Mutating an antibody Fv against a LysR family transcriptional regulator

The target is a LysR family transcriptional regulator from Bacillota, possibly a single domain of it: MELNQLEYFRTLAQIQHFTQAAKELHITQPALSLSIAKLEDELGVSLFERQGRKVCLNRYGEIFLKRIETALIEIEKGKQELLEELNPV

The starting Fv, with heavy (H:) and light (L:) chains each numbered sequentially: VH: QVQLVQSGAEVRKPGASTKVSCKASGYTFTSDIMHWVRQAPGQGLEWMGIIIVSNGNTTYAQKLQGRVTMTRDTSTSTVYMELSSLRSEDTAVYYCARNPLATLFTLRYKDYWGQGTLVTVSS VL: QSVLTQPSSVSGTPGQRVTISCSGSSSIFEYYFLNWYQQLPGTAPKLLIYGDELRPSGVPDRFSGSKSGTSASLAISGLQSEDEADYYCAAIGSNGRTMVFGGGTKLTVL

The predicted pose of the binder on its target:
Amino acid sequence: MELNQLEYFRTLAQIQHFTQAAKELHITQPALSLSIAKLEDELGVSLFERQGRKVCLNRYGEIFLKRIETALIEIEKGKQELLEELNPV
Amino acid sequence: QVQLVQSGAEVRKPGASTKVSCKASGYTFTSDIMHWVRQAPGQGLEWMGIIIVSNGNTTYAQKLQGRVTMTRDTSTSTVYMELSSLRSEDTAVYYCARNPLATLFTLRYKDYWGQGTLVTVSS
Amino acid sequence: QSVLTQPSSVSGTPGQRVTISCSGSSSIFEYYFLNWYQQLPGTAPKLLIYGDELRPSGVPDRFSGSKSGTSASLAISGLQSEDEADYYCAAIGSNGRTMVFGGGTKLTVL
């Protein structure tokens, strides 16, 4: 599981459209689709419900996204703590 | 510098529609979720919905579903909120705002709000 | 009957520490992140805290947020007269597409 796969997952969950999410990420739609499929294969569950180009999180996707956002927030917290140490307000 | 500049105050009659604009400048317009929030006089903040600027996709507050429409025009960096079938309880200041999202690449985040647009609904 | 419950008012004296609470259902707190907003009289709201406890650029560290169980708190230390404002908690869905505000808390500084 790679950090870029998690970023792709979270962007797709937000935008809910493969082509537009890929454009935002500066990658191709097939690359995004493959990355999501590999993530789902590793987890052993689907994270999205698809209907043409529209995609929405399923229940498993909601559970996983909450945990991923929490992890990304912890990383951001660490970055802010380093910045505060270097440039005290 | 990032700015959100909204259209001017409006007076409307019950049953009419209003369309408030929010023009963005000072950043790349295509990457945001834009919120609309309103505040009736002497009342708290009420979330109305969002628009994803890159694709125009929307989510509206349930109580406003069917009366609110949000659109964008990427050529003018402008989002719009239209509220139809106006009632006196729709009298409020309407704000547009950028949604602050945590990302791996955000070191120091700051939100931005429009100045507000007063819409008065009176007979 | 707001989804998020805040006290209607709190007060404090300059230099003291005050806290403003925000409570809600377990489903909101399980799936949503908490933000806090300050609204000075006659102005647009301003983000103080996002992602439960992160401060945006330009917000001093005397403002802090925390979340535990079905309750969240905004703490303001070193209270100043300019902190007199309305404060709102807000819950934001993990995908950033849904939001709800608490009823607001009026902070009086005396």

All structures and effects described here are computed, not measured, and may not reflect real binding.

1. With H:S54D/H:L101S, the predicted hold on the target loosens relative to the starting design, our first baseline. In that design, H:Ser54 in CDR-H2 grazes target Ile15 and Gln20, and H:Leu101 in CDR-H3 packs on Gln14. The mutant cannot be placed reliably. Either the added charge or the lost packing could be responsible.

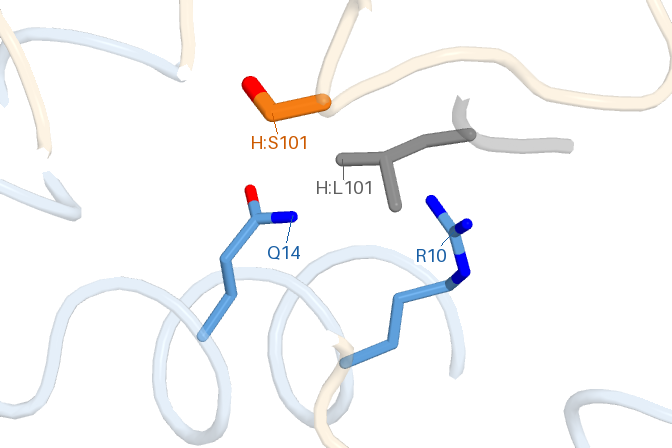
H:L101S near target Arg10 and Gln14, laid onto the earlier pose, with the old side chain gray, the new one orange and target residues blue. Dashes in these pictures mark polar contacts in a single prediction; the text follows the consensus of the predictions, so the two can differ.

2. Our model suggests that L:Y31W/L:G51I greatly hinders recognition. L:Tyr31 in CDR-L1 lightly touches target Ile63 and Lys66, and L:Gly51 in CDR-L2 brushes Ile73. Both replacements add bulk, which may crowd this helix, but no dependable pose emerges to show it.

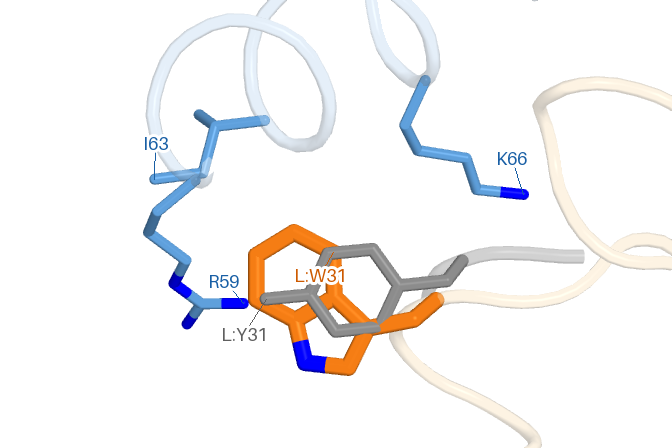
L:Y31W with target Arg59, Ile63 and Lys66.

3. With H:S54R, the Fv plausibly binds worse, according to the prediction. A long, charged side chain replaces the serine beside target Ile15 and Gln20, and the binding geometry becomes uncertain. Together with mutant 1, this suggests that a small, neutral residue suits the position.

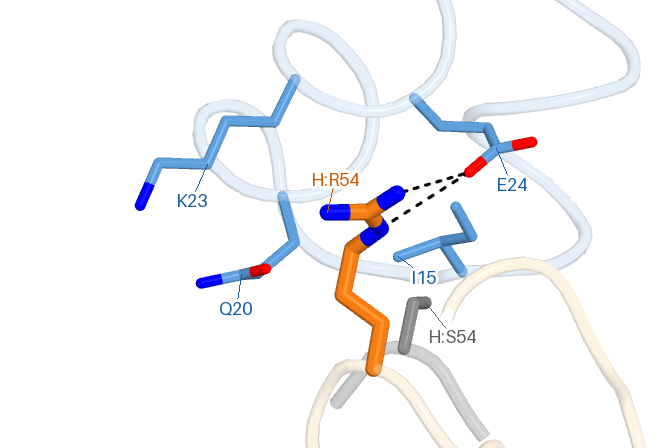
H:S54R with target Ile15, Gln20, Lys23 and Glu24.

4. Following H:I52T, predicted affinity decreases. H:Ile52 in CDR-H2 only skims target Gln14, yet the smaller, more polar threonine leaves no convincing pose. So slight a contact does not readily explain the loss.

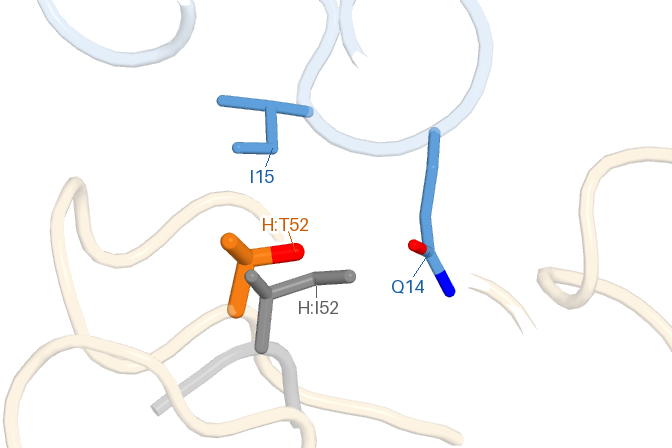
H:I52T with target Gln14 and Ile15.

5. With H:L101K, the modelled hold tightens. Leucine's packing on target Gln14 gives way to a salt bridge with Glu24, which loses its hydrogen bond from H:Ser31. H:Asn57 also gains a hydrogen bond to the target's Ile15 backbone. Lysine's length and charged tip probably suit this polar surface better. This mutant becomes the baseline.

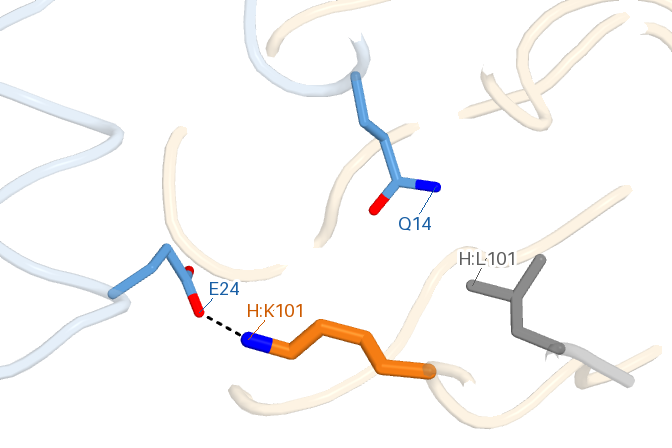
H:L101K with target Gln14 and Glu24, the old binder laid onto the new pose.

6. The model suggests that L:R97M severely hinders recognition. L:Arg97 in CDR-L3 hydrogen-bonds to the backbone of target Gln14 and packs on Gln14 and Gln16. Methionine removes a possible repulsion from target Lys54, but its side chain cannot donate a hydrogen bond, and no reliable pose remains. The arginine appears to be an anchor.

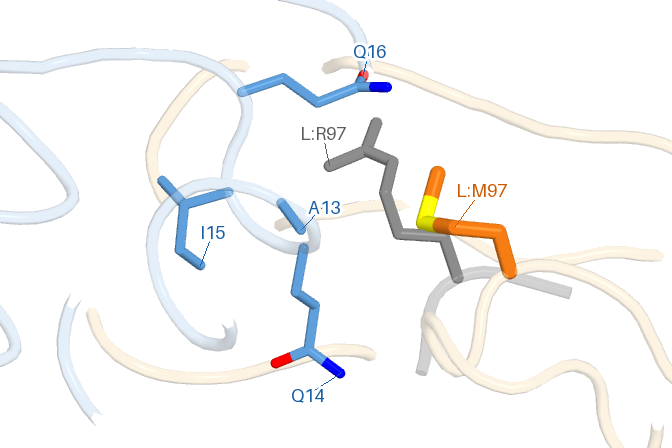
L:R97M with target Ala13, Gln14, Ile15 and Gln16.

7. With H:N57D/L:F33Y in place, binding is expected to be worse. H:Asp57 in CDR-H2 trades the hydrogen bond to target Ile15 for a salt bridge with Lys54. In CDR-L1, L:Phe33 lies across target Lys66, Glu69, Thr70 and Ile73, whereas tyrosine keeps only Glu69 and Ile73. L:Asn95 also loses its packing on target Ala13. The lost packing may outweigh the new charge pair.

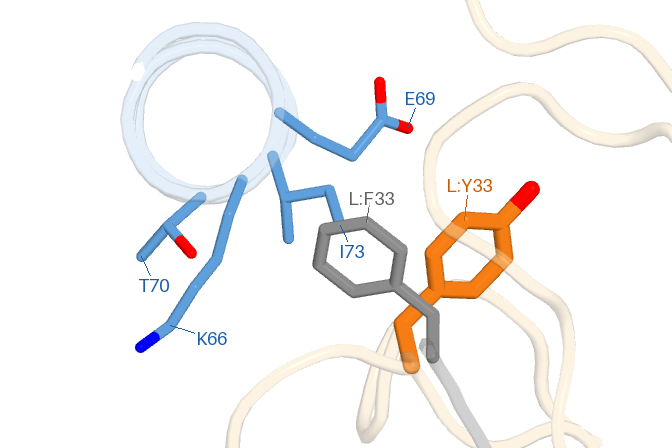
L:F33Y with target Lys66, Glu69, Thr70 and Ile73.

8. After L:F29N, computed affinity falls below the baseline. L:Phe29 just reaches target Lys66, and asparagine makes no lasting contact. Heavy-chain hydrogen bonds rearrange, while H:Ile52 and H:Asn55 lose their packing on target Gln14 and Gln20. The ring may support CDR-L1 and so influence how the whole Fv sits.

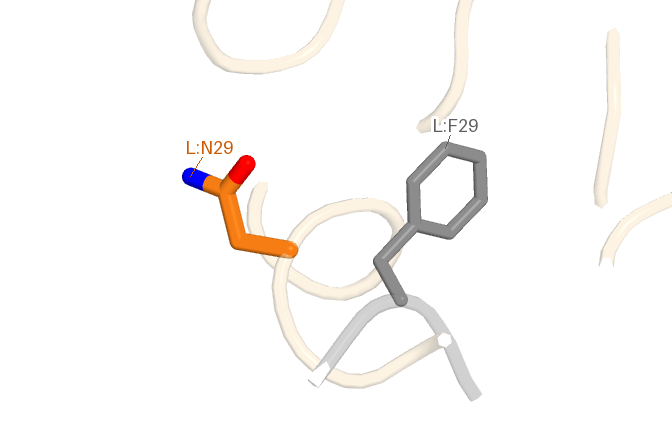
L:F29N, with no target residue close enough to draw.

9. With H:A102R/H:T103N, the predicted hold tightens. In CDR-H3, H:Ala102 merely grazes target Arg10. Arginine forms salt bridges with Glu69 and Glu76, packs on Glu76 and makes a backbone hydrogen bond to Arg10, despite their like charges. H:Asn103, like the threonine before it, touches the target only lightly. Charge pairing is a likely benefit, although neither mutation is tested alone. Both join the baseline.

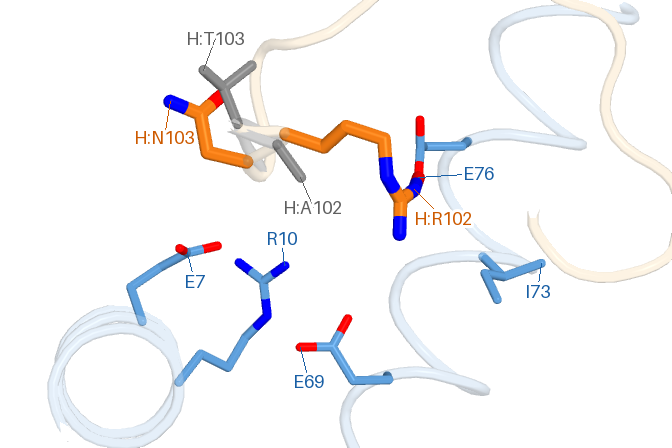
H:A102R/H:T103N with target Glu7, Arg10, Glu69, Ile73 and Glu76.

10. Our model suggests that H:N103K/H:L104W hinders recognition. H:Lys103 loses asparagine's light contacts with target Glu7, Arg10 and Leu72. H:Leu104 packs on target Leu3, Glu7 and Leu72; tryptophan extends this to Leu6, Arg10 and Ile75, but gives up a backbone hydrogen bond to Lys79. Broader contact need not mean a better fit, and the large ring may displace the loop.

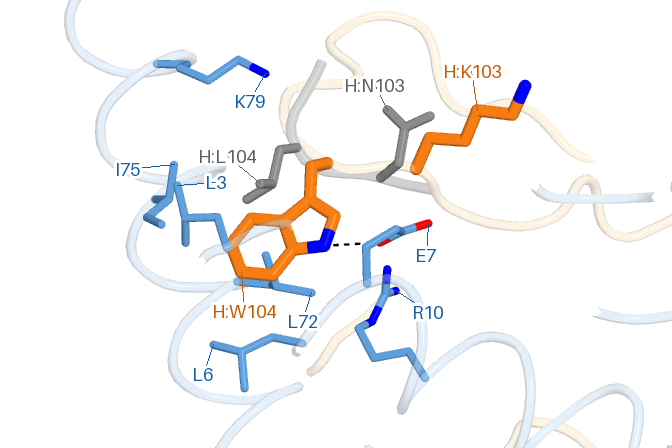
H:N103K/H:L104W with target Leu3, Leu6, Glu7, Arg10, Leu72, Ile75 and Lys79.

11. With L:G93S/L:S94A, the Fv is predicted to bind better. In CDR-L3, position 93 makes no steady target contact before or after, and position 94 still packs on target Leu65. Elsewhere, L:Tyr50 gains packing on target Glu76 as H:Arg102 loses it. Alanine may suit the nonpolar leucine, or serine may stiffen the loop; the contacts do not decide. Both mutations are carried forward.

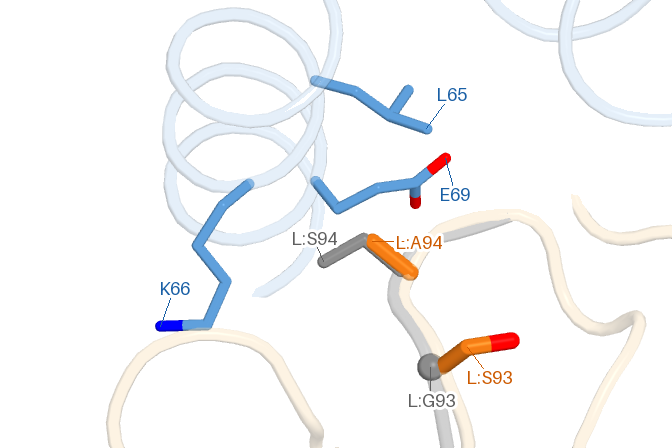
L:G93S/L:S94A with target Leu65, Lys66 and Glu69.

12. Following H:F105Y/L:Y50F, expected affinity decreases. H:Tyr105 loses phenylalanine's faint contact with target Lys79. Removing the hydroxyl from framework residue L:Tyr50 ends its hydrogen bond and packing with target Glu76. The salt bridge from H:Arg102 to Glu76 and the hydrogen bond from H:Leu104 to Lys79 also disappear, so the cost may come from a wider disturbance of CDR-H3.

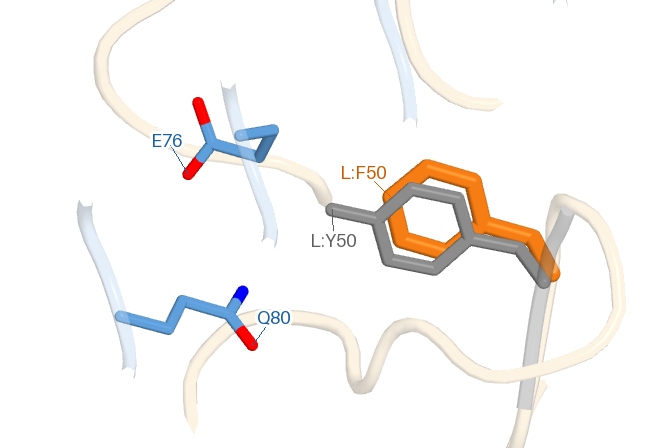
L:Y50F with target Glu76 and Gln80.

13. With L:A94Y, the modelled hold loosens sharply. Tyrosine keeps the contact with target Leu65 and reaches Lys66 and Glu69, but L:Phe33 loses its packing on Lys66 and Thr70. The new ring seems to compete with L:Phe33 for the same stretch of helix.

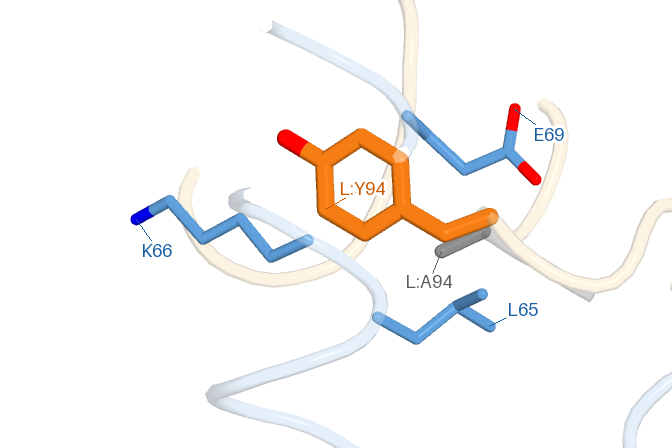
L:A94Y with target Leu65, Lys66 and Glu69.

14. The model suggests that L:A94L/L:N95D strongly hinders recognition. In the baseline, L:Ala94 rests on target Leu65, while L:Asn95 packs on Ala13, hydrogen-bonds to its backbone and bonds to Gln14 through its own backbone. The mutant has no trustworthy pose. Leucine may be too large, and aspartate lacks asparagine's hydrogen-bond donor; either could suffice.

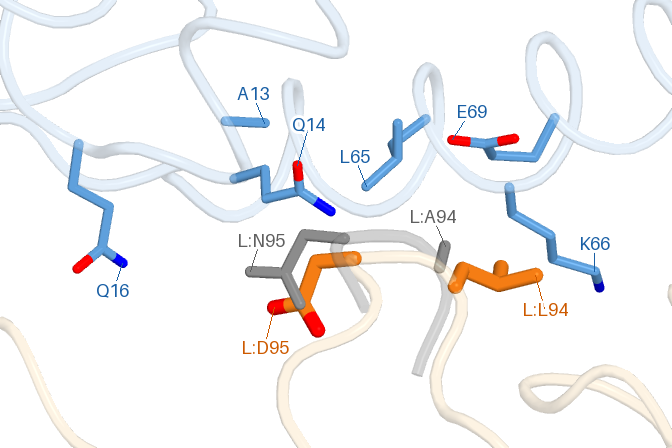
L:A94L/L:N95D with target Ala13, Gln14, Gln16, Leu65, Lys66 and Glu69.

15. With L:G51D/L:L54N in place, weaker binding is predicted. L:Asp51 presses on target Ile73, which glycine only brushes. L:Leu54 in CDR-L2 covers target Ile73, Glu76 and Lys77, whereas asparagine packs on and hydrogen-bonds to Lys77 alone. L:Phe33 also loses target Thr70 and Ile73. Polar groups probably make poor substitutes for the nonpolar cover around Ile73.

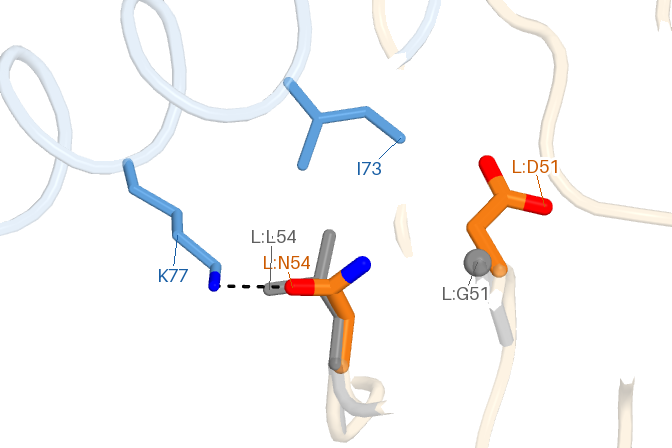
L:G51D/L:L54N with target Ile73 and Lys77, the old binder laid onto the new pose.

16. After L:F33H/L:R55Y, predicted affinity drops steeply. The smaller, more polar histidine keeps target Glu69, Thr70 and Ile73 but loses Lys66. In CDR-L2, L:Tyr55 makes a backbone hydrogen bond to target Gln80 but cannot replace arginine's salt bridge with Glu84. A new salt bridge from L:Glu30 to target Lys66 apparently does not compensate.

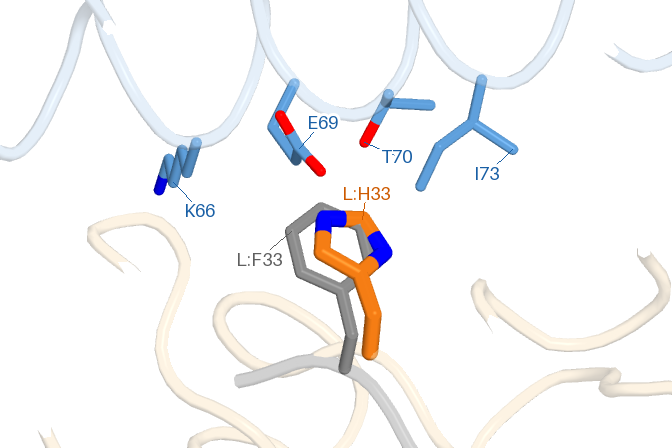
L:F33H with target Lys66, Glu69, Thr70 and Ile73.

17. With L:Y31F/L:Y50A, the predicted hold is essentially unchanged. L:Phe31 packs on target Glu62 and Ile63, where tyrosine only skims Ile63 and Lys66, while L:Ala50 gives up the contacts with Glu76. Gain and loss may cancel, or L:Tyr50 may matter less than mutant 12 suggests. The baseline is retained.

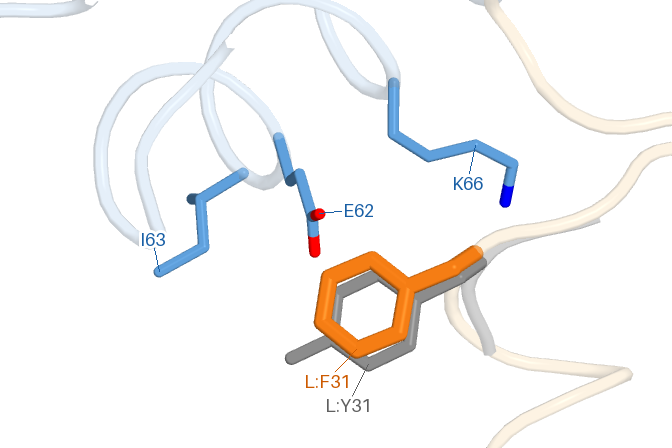
L:Y31F with target Glu62, Ile63 and Lys66.

The best design is mutant 11, which carries H:L101K/H:A102R/H:T103N/L:G93S/L:S94A. It is predicted to bind far better than the starting Fv, with moderate confidence in the modelled interface.

Its sequence is: VH: QVQLVQSGAEVRKPGASTKVSCKASGYTFTSDIMHWVRQAPGQGLEWMGIIIVSNGNTTYAQKLQGRVTMTRDTSTSTVYMELSSLRSEDTAVYYCARNPKRNLFTLRYKDYWGQGTLVTVSS VL: QSVLTQPSSVSGTPGQRVTISCSGSSSIFEYYFLNWYQQLPGTAPKLLIYGDELRPSGVPDRFSGSKSGTSASLAISGLQSEDEADYYCAAISANGRTMVFGGGTKLTVL

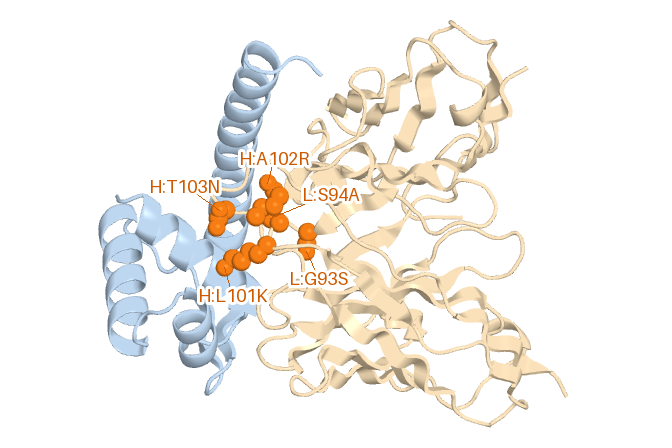
The final complex, with the target pale blue, the binder pale orange and side chains that differ from the start shown as orange spheres.

The predictions favor long, positive side chains facing the target's acidic and polar helical surfaces. In the final model, H:Arg102 pairs with target Glu76 and L:Arg55 with Glu84, while H:Lys101 hydrogen-bonds to Thr11. Target Lys77 takes the opposite charge, from L:Glu53. Around target Ala13 to Gln16, the favored residues are L:Asn95 and L:Arg97, which can donate hydrogen bonds to the backbone.

They also favor nonpolar side chains of matched size: L:Phe33 across target Lys66 to Ile73, L:Leu54 over Ile73 to Lys77, H:Leu104 against Leu3 and Leu72, and a small residue at L:94 against Leu65. They disfavor bulk at L:94, arginine at H:54, and polar replacements for L:Phe29 and H:Ile52, however slight those residues' contacts. More tentatively, since the evidence comes from paired mutations, they argue against enlarging L:Gly51 or H:Leu104 and against adding polarity at L:Phe33 or L:Leu54.